The target is a TlpA family protein disulfide reductase from Pseudomonadota.

Target sequence: MKFFTQAPALMLSIFLAFGLGACSGQPDKAPAPQAGTAKIFAASLPDLDGKPQALKQWQGKILVLNFWAPWCPPCRAETPGFIRLQEKYRAQGVVFVGVALDQKDKVQAFADEMGVNYPILLGENDAVELAKAAGNRLGGLPFTAVFGKNGAIAATVTGEYKAEALENTLNSLL

Starting minibinder sequence: NDDENDASFYYEAEILPKPDDPDRELLMVTMYASRDGKKDKRSFAYVVKKPDGSDEEVYEKYRENIEEKFEEFKEEFLNQ

Folding the sequences together gives this model.
């Protein structure tokens, strides 16, 4: 019941003419905002007290948006590092926000057990679509998107986000 | 020896019971990288319904997604 990587028999490199510098010949145009980022900051989700929380309240900060579930072993593994980094960088405009993909009682129990010190929101029916809007096209948990102060996605990670790697990303944005 | 191929990358995928949920399973994926004594490991999971087919059919449903995530993981490792 285990499936392993097949060694790729062929590295197919496609050299497209579009890979030339022609697309980079417009340096004075601002990039269009990603449509997914607009959806993220338009969203509102209940917290563990059932109070609606608009994600827009964190626009302008360095936002670490994490999609997770308490049943998910790599989600559980990354949480202590998130707690430490939230404490370390709170005063510098970094905010962690967890969007949970499970029922409130299981989410609350995990948050209490671990001593989570950042907002936890209940994703409920919207969590999968919101994760896709944040860049989780391929699915899988945990998924973390890091937004810079300008509201653009600076990094996305599927799987356990090691504290050292996340800290490097945060420092590049501060 | 050919040092241009001294990096090692692979993944394992396994279907496991989901704790406290007899109607669902986890497709657990663990990705591994190593080069010159530097190592990395990253895991992620999908929730799948039981029964959604044989283990092979479930894996095949996600295989392209897993392989794309695996390519991203390799590129991240090589760029460190």
């Amino acid at each position: 019941m285990k499936f392993f990587t097949q060694a790729p028999a062929l590295m197919l490199s496609i050299f497209l003419a579009f890979g030339l510098g022609a697309c980079s010949g417009q340096p004075d145009k601002a990039p269009a905002p990603q449509a997914g980022t607009a959806k993220i900051f338009a969203a509102s989700l209940p917290d563990l007290d059932g109070k609606p929380q608009a994600l827009k309240q964190w626009q302008g900060k360095i936002l670490v948006l994490n999609f997770w579930a308490p049943w998910c072993p790599p989600c559980r593994a990354e949480t202590p590092g998130f707690i430490r980094l939230q404490e370390k960088y709170r005063a510098q405009g970094v905010v962690f926000v967890g969007v949970a993909l499970d029922q409130k009682d299981k989410v609350q129990a995990f948050a209490d057990e671990m001593g989570v010190n950042y907002p936890i929101l209940l994703g409920e029916n919207d969590a999968v679509e919101l994760a896709k809007a944040a860049g989780n096209r391929l699915g899988g948990l945990p998924f973390t998107a890091v937004f810079g102060k300008n509201g653009a996605i600076a990094a996305t990670v599927t799987g356990e986000y090691k504290a050292e790697a996340l800290e490097n990303t945060l420092n590049s944005l501060l | 020896n050919d040092d241009e191929n001294d990096a090692s990358f692979y993944y394992e995928a396994e279907i496991l019971p989901k704790p406290d949920d007899p109607d669902r399973e986890l497709l657990m994926v663990t990705m591994y990288a190593s080069r010159d004594g530097k190592k990395d490991k990253r895991s992620f999971a999908y929730v799948v319904k039981k029964p959604d087919g044989s283990d092979e059919e479930v894996y095949e449903k996600y295989r392209e997604n897993i392989e794309e995530k695996f390519e991203e993981f390799k590129e991240e490792f090589l760029n460190q």

All structures and outcomes here were computed, and none was measured in a laboratory.

## Design 1: D2N, F44L, A45V

Together, D2N, F44L and A45V made the binder far less sticky toward the target in the prediction. On binder strand 3, L44 kept phenylalanine's contact with target T158 and added G159. V45 retained the backbone hydrogen bond to target L141 and reached W71, C72 and P74, while position 2 stayed off the interface. The binder moved, and its K41 lost a hydrogen bond to target K162. No single substitution could be blamed, and the starting design remained the incumbent.

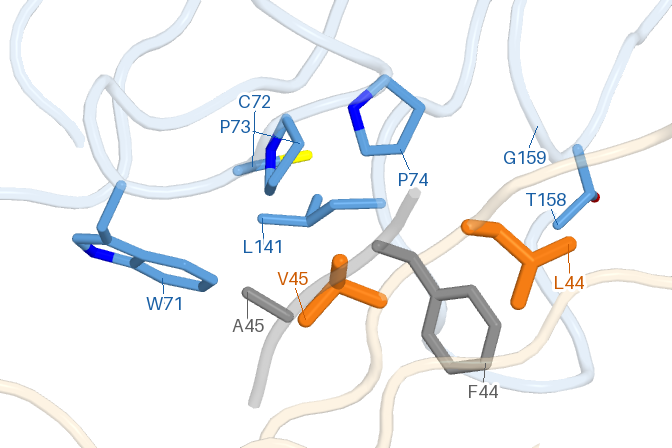
A45V and F44L near target W71, C72, P74, L141 and T158, with old side chains gray, new ones orange and target residues blue. The close-ups each come from a single predicted structure, whose polar contacts are dashed; the text goes by what most predictions agree on, which may be fewer bonds.

## Design 2: R42A, Y59K, F70Y

With R42A, Y59K and F70Y, predicted binding was severely compromised. R42, on strand 3, had lain against target V157 and G159; in helix 2, Y59 had met target F3 and F70 had no lasting contact. Trimming the arginine or putting a charge beside F3 could have removed useful packing, but the variant could not be placed reliably, so its contacts were unknown.

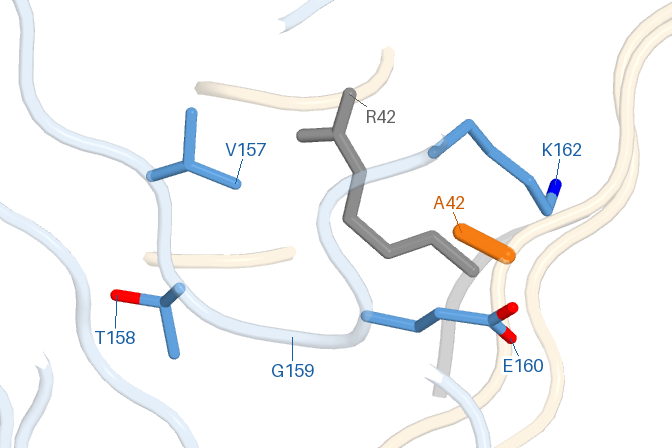
R42A laid onto the earlier design's pose, near target V157, G159 and E160.

## Design 3: F44A, A45K, E56D

Given F44A, A45K and E56D, the binder was expected to bind much worse. It docked in a different arrangement: position 44 left target T158 and only grazed K2, position 45 traded its backbone bond to target L141 for contact with F4, and position 56 lost target F3. Strand 3 may not have tolerated losing a ring and gaining a long, charged neighbor at once.

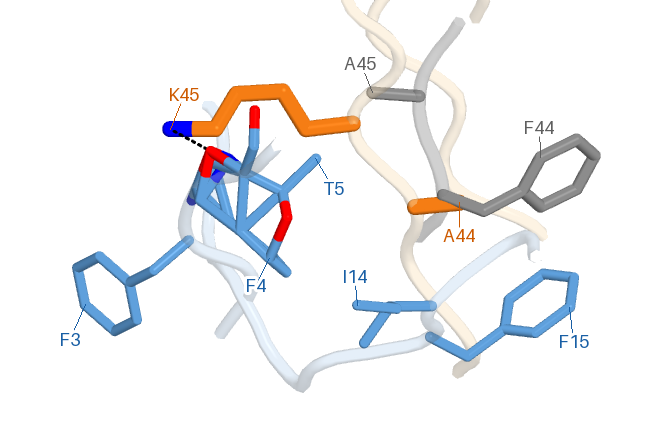
F44A and A45K near target F3, F4 and T5, with the old binder laid onto the new pose.

## Design 4: E12R

Variant E12R was predicted to be affinity-lowering. E12, on strand 1, had rested against target F4, whereas arginine found no stable partner. The binder shifted, losing the hydrogen bonds from its Y11 to target T5 and from its Y46 to target L138. The charge reversal therefore seemed to disturb the fit well beyond its own position.

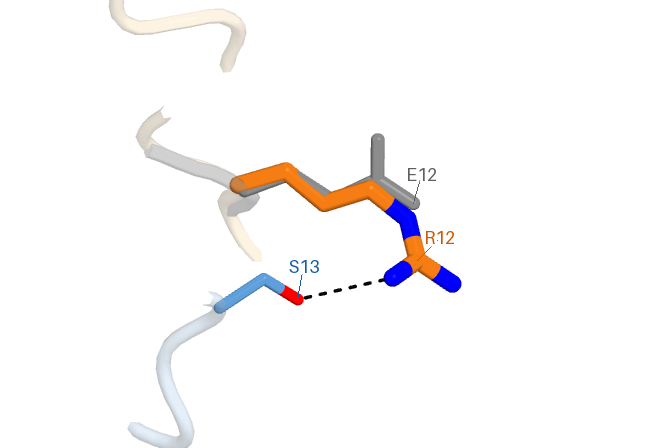
E12R near target S13, with the old binder laid onto the new pose.

## Design 5: E12M, F44R, Y59F

E12M, F44R and Y59F left the modelled binder far less sticky. M12 and F59 preserved the contacts with target F4 and F3. R44, however, only skimmed target P74, L141, P142, T158 and G159, where phenylalanine had sat firmly on T158. Binder Y46 and N65 also lost their hydrogen bonds to target L138. A charge in this largely nonpolar patch was a plausible cause, though it was not tested alone.

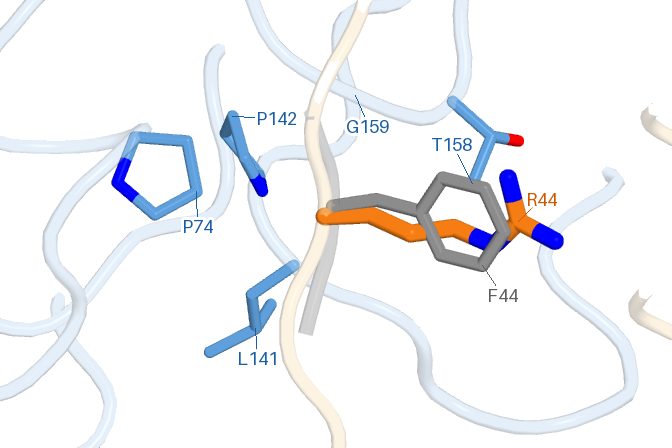
F44R near target P74, L141, P142, T158 and G159, with the old binder laid onto the new pose.

## Design 6: R42Q, E68D, E72D

The prediction for R42Q, E68D and E72D was that binding would be compromised. Q42 gave up target V157 and G159 for contact with E160, including a hydrogen bond to its backbone. In helix 2, the shorter D68 lost the salt bridge to target R137, and D72 lost a faint contact with R137 and L138. Binder K69 also lost its hold on target L138 and its bond to T158. The new bond apparently did not offset these losses.

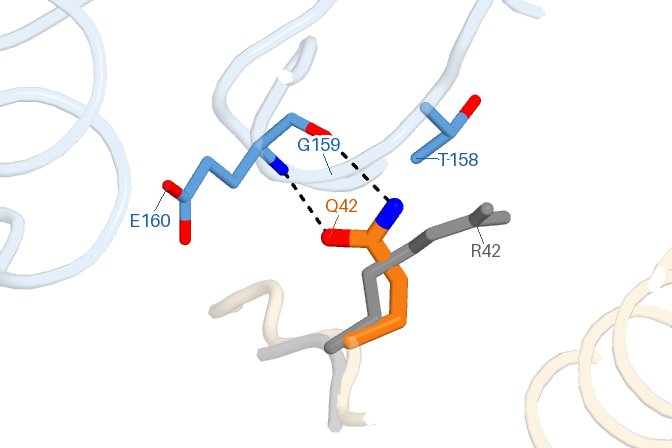
R42Q near target T158, G159 and E160, with the old binder laid onto the new pose.

## Design 7: R42K, D55E, E76L

A binder carrying R42K, D55E and E76L was computed to bind worse. K42 kept the positive charge but merely brushed target V157, T158 and G159, hinting that arginine's flat guanidinium group covered this surface better. In helix 2, E55 loosened aspartate's contacts with target M1 and F3, while L76 made a new one with target K29.

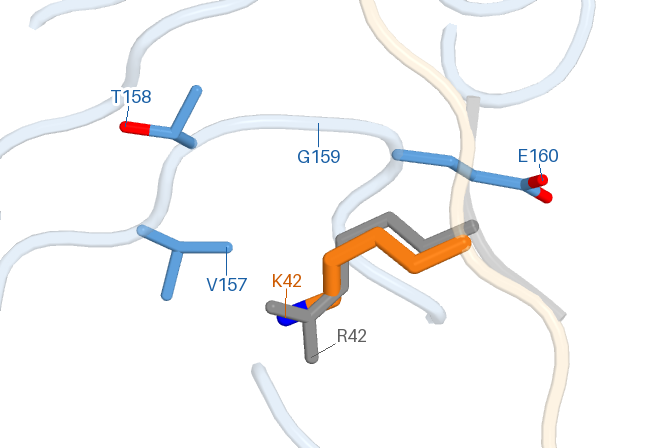
R42K beside target V157, T158, G159 and E160.

## Design 8: R42W

Variant R42W was classed by the prediction as strongly affinity-lowering. Tryptophan left target V157, lay across T158, G159 and E160, and hydrogen-bonded to the E160 backbone. As the binder moved, its F44 lost target T158, and its Y46 and N65 lost their bonds to target L138. The rigid ring probably made its own contacts at its neighbors' expense.

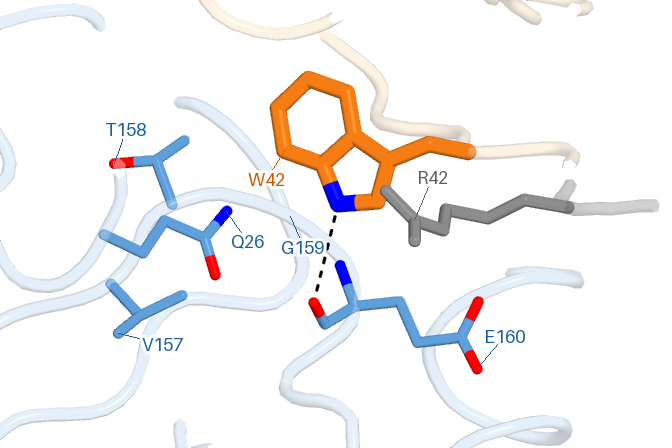
R42W beside target T158, G159 and E160.

## Design 9: Y10L, E12Q, S43E

In the model, Y10L, E12Q and S43E reduced the binder's stickiness. On strand 1, positions 10 and 12 lost a marginal contact with target T5 and a firmer one with F4. On strand 3, E43 still met target P74 but lacked serine's backbone pairing with E160, and binder Y46 and N65 again lost their bonds to target L138. Repulsion between the glutamates may have contributed, although S43E was not isolated.

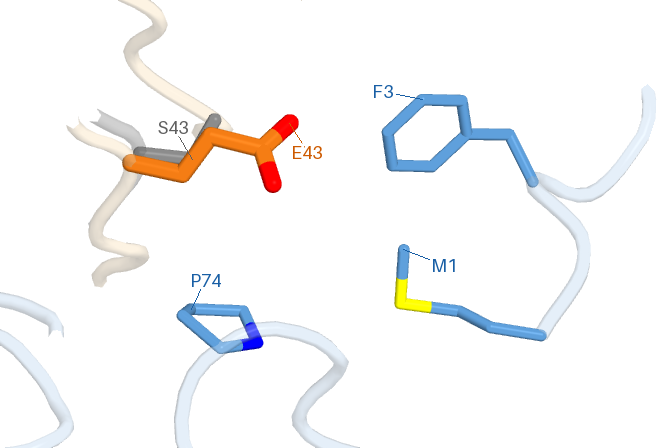
S43E near target M1, F3 and P74, with the old binder laid onto the new pose.

## Design 10: A45G

A45G left predicted binding essentially untouched. Glycine kept the hydrogen bond to target L141, which needs only backbone atoms, and binder K18 gained a salt bridge to target D102. The alanine methyl seemed to contribute little. With no clear gain, the starting design stayed the incumbent.

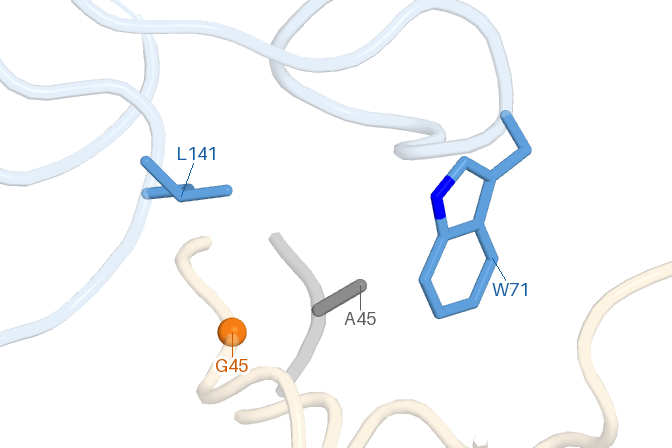
A45G beside target W71 and L141.

## Design 11: A13V, N65R, K69L

Given A13V, N65R and K69L, the binder was predicted to bind better. V13 lost the backbone pairing with target F3. In helix 2, R65 stayed against target L138 without asparagine's hydrogen bond, and L69 kept lysine's contacts with target L138 and T158 without its bond to T158. The binder resettled, bringing its E72 to target K29.

Leucine may have suited the nonpolar L138 side chain better than a charged lysine, enough to outweigh the lost bonds, but the credit could not be divided. All three substitutions were carried forward in the new incumbent.

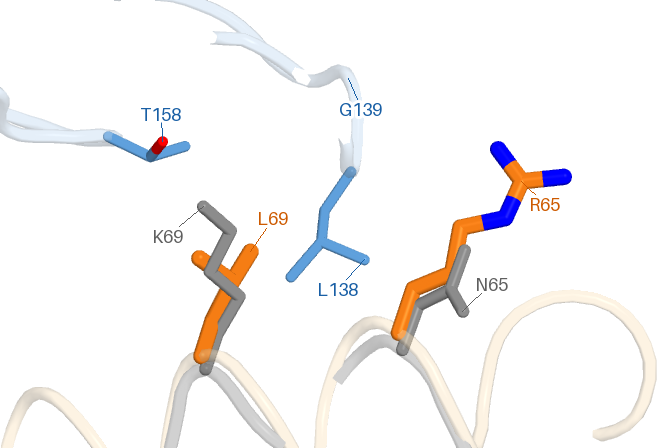
K69L and N65R near target L138, G139 and T158, with the old binder laid onto the new pose.

## Design 12: S43L

Variant S43L came out as sharply affinity-lowering in the prediction. Like serine, leucine touched target P74 and paired with the E160 backbone. The binder shifted and its E72 left target K29, but the contacts did not explain so large a drop. The position may simply have had little room for a bigger side chain.

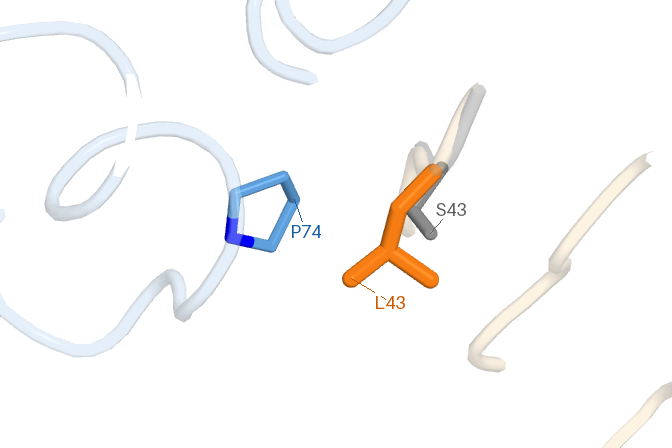
S43L beside target P74, with the old binder laid onto the new pose.

## Design 13: R42K, F44P, E56D

R42K, F44P and E56D rendered the binder much less sticky in the model. K42 and P44 made only glancing contacts around target T158, in place of the firmer ones of arginine and phenylalanine, and D56 lost target F3. Binder K41 and S43 lost their hydrogen bonds to target K162 and E160, although D20 reached target K106. Proline lacks a backbone NH and fits strands poorly, so it may have distorted strand 3.

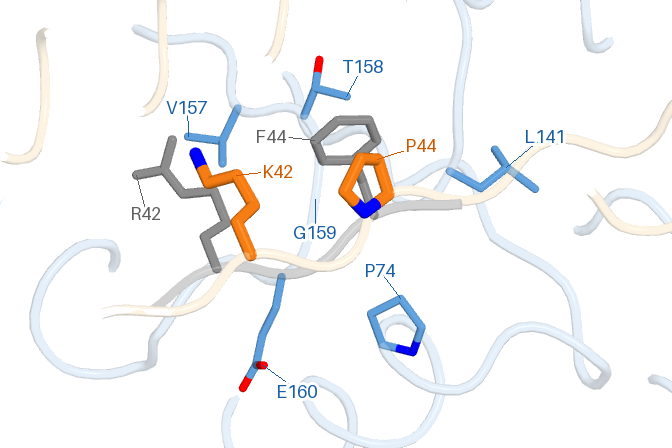
R42K and F44P near target L141, V157, T158, G159 and E160.

## Design 14: Y46F

With Y46F, computed binding was about unchanged. Removing the hydroxyl from this strand 3 residue cost the hydrogen bond to the backbone of target L138, but the ring still covered G139 and G140. Binder R65 took up a bond to the L138 backbone, perhaps compensating, and P19 reached target W71. The incumbent kept its tyrosine.

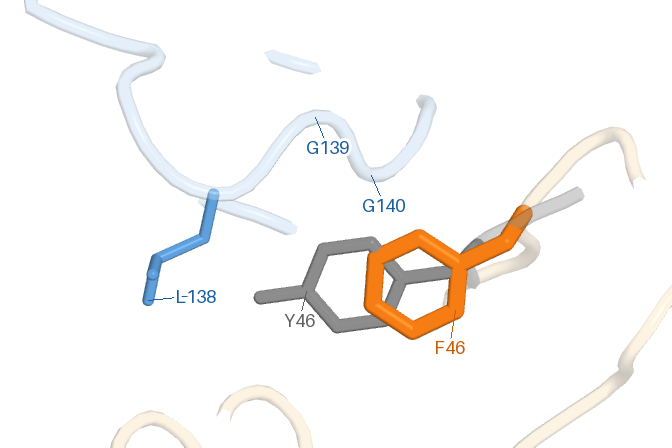
Y46F beside target L138, G139 and G140.

## Design 15: L16R, E68S, N79F

Given L16R, E68S and N79F, the binder was expected to bind much as before. S68 lost the salt bridge to target R137 and most of the contact with L138. R16, on strand 1, came lightly against target P73, and position 79 stayed clear of the target. The salt bridge thus looked dispensable in this combination, which was not kept.

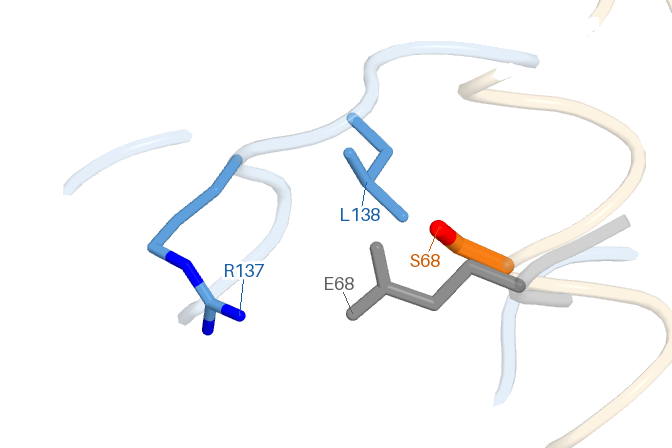
E68S beside target R137 and L138.

## Design 16: A45V

Variant A45V was predicted to be affinity-enhancing. Valine preserved the backbone bond to target L141 and added contacts with C72, P74 and L141. The binder adjusted, its P19 gaining target W71 and its M28 leaving P74. A branched, strand-favoring side chain probably filled a nonpolar hollow that alanine and glycine had left open.

This design became the incumbent. The same substitution had appeared in design 1, which cast suspicion on F44L there, although the backgrounds also differed.

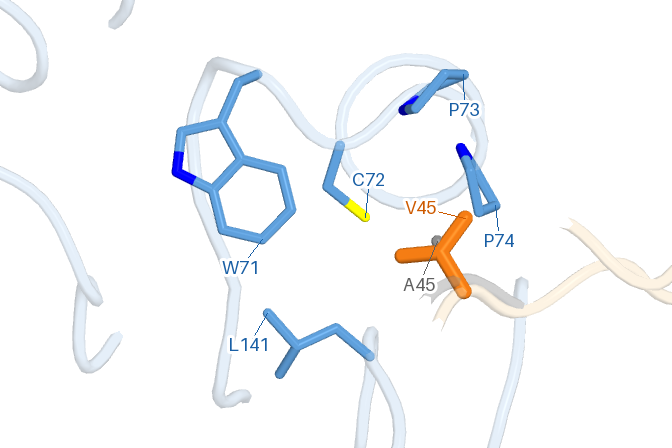
A45V beside target W71, C72, P73, P74 and L141.

## Design 17: D2N, S8T, Y46F

D2N, S8T and Y46F made the modelled binder neither appreciably more nor less sticky. Position 2 remained out of contact, T8 on strand 1 grazed target Q6, and binder Y10 met target F4. F46 again kept target G139 and G140 while binder R65 replaced its lost bond to L138. None of these substitutions was carried forward.

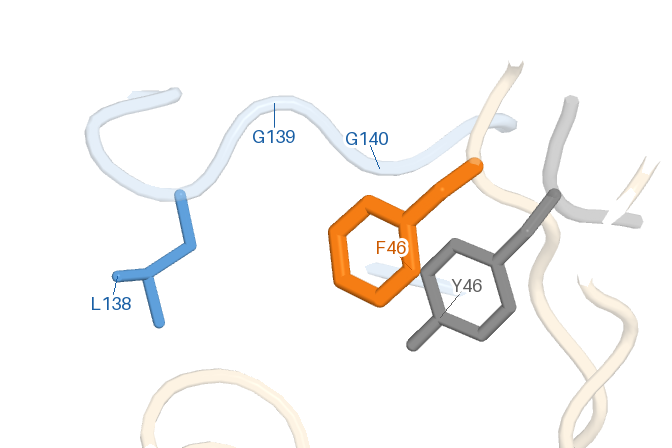
Y46F next to target L138, G139 and G140.

## The final design and what the target favors

The best overall was design 16, carrying A13V, A45V, N65R and K69L. It had a confidently modelled interface and was predicted to bind far better than the starting design.

Final sequence: NDDENDASFYYEVEILPKPDDPDRELLMVTMYASRDGKKDKRSFVYVVKKPDGSDEEVYEKYRERIEELFEEFKEEFLNQ

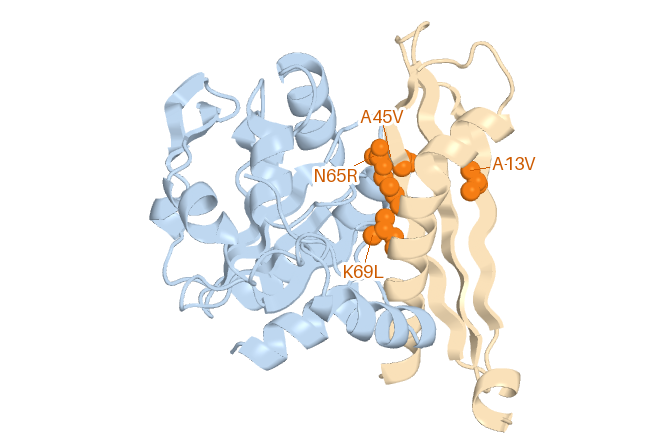
The final complex, with the target pale blue, the binder pale orange and side chains that differ from the start as orange spheres.

The predictions favored an interface built on binder strand 3, with backbone hydrogen bonds from positions 41, 43 and 45 to target K162, E160 and L141. Along it they favored arginine at 42 over target V157 and G159, a small serine at 43 by P74, and valine at 45 against C72, P74 and L141. Position 46 accepted either tyrosine or phenylalanine over target G139 and G140. Phenylalanine at 44 looked worth keeping, since every design that replaced it fared far worse, though always with other substitutions present.

In helix 2, the favored design set R65 and L69 against target L138, a pair tested only together with A13V. The salt bridge from binder E68 to target R137 appeared optional. Binder K18, P19, L26 and V47 surrounded target W71, M28 met P73, and D20 and D40 paired with target K106 and K162, but none of these binder positions was varied. The initial contacts with the target's N-terminus were absent from the final interface.

The predictions argued directly against tryptophan at 42, leucine at 43 and, in the starting design, arginine at 12. Less directly, they disfavored charges at 43 to 45 and proline at 44. Overall they favored close nonpolar packing that left the backbone pairing of strand 3 intact.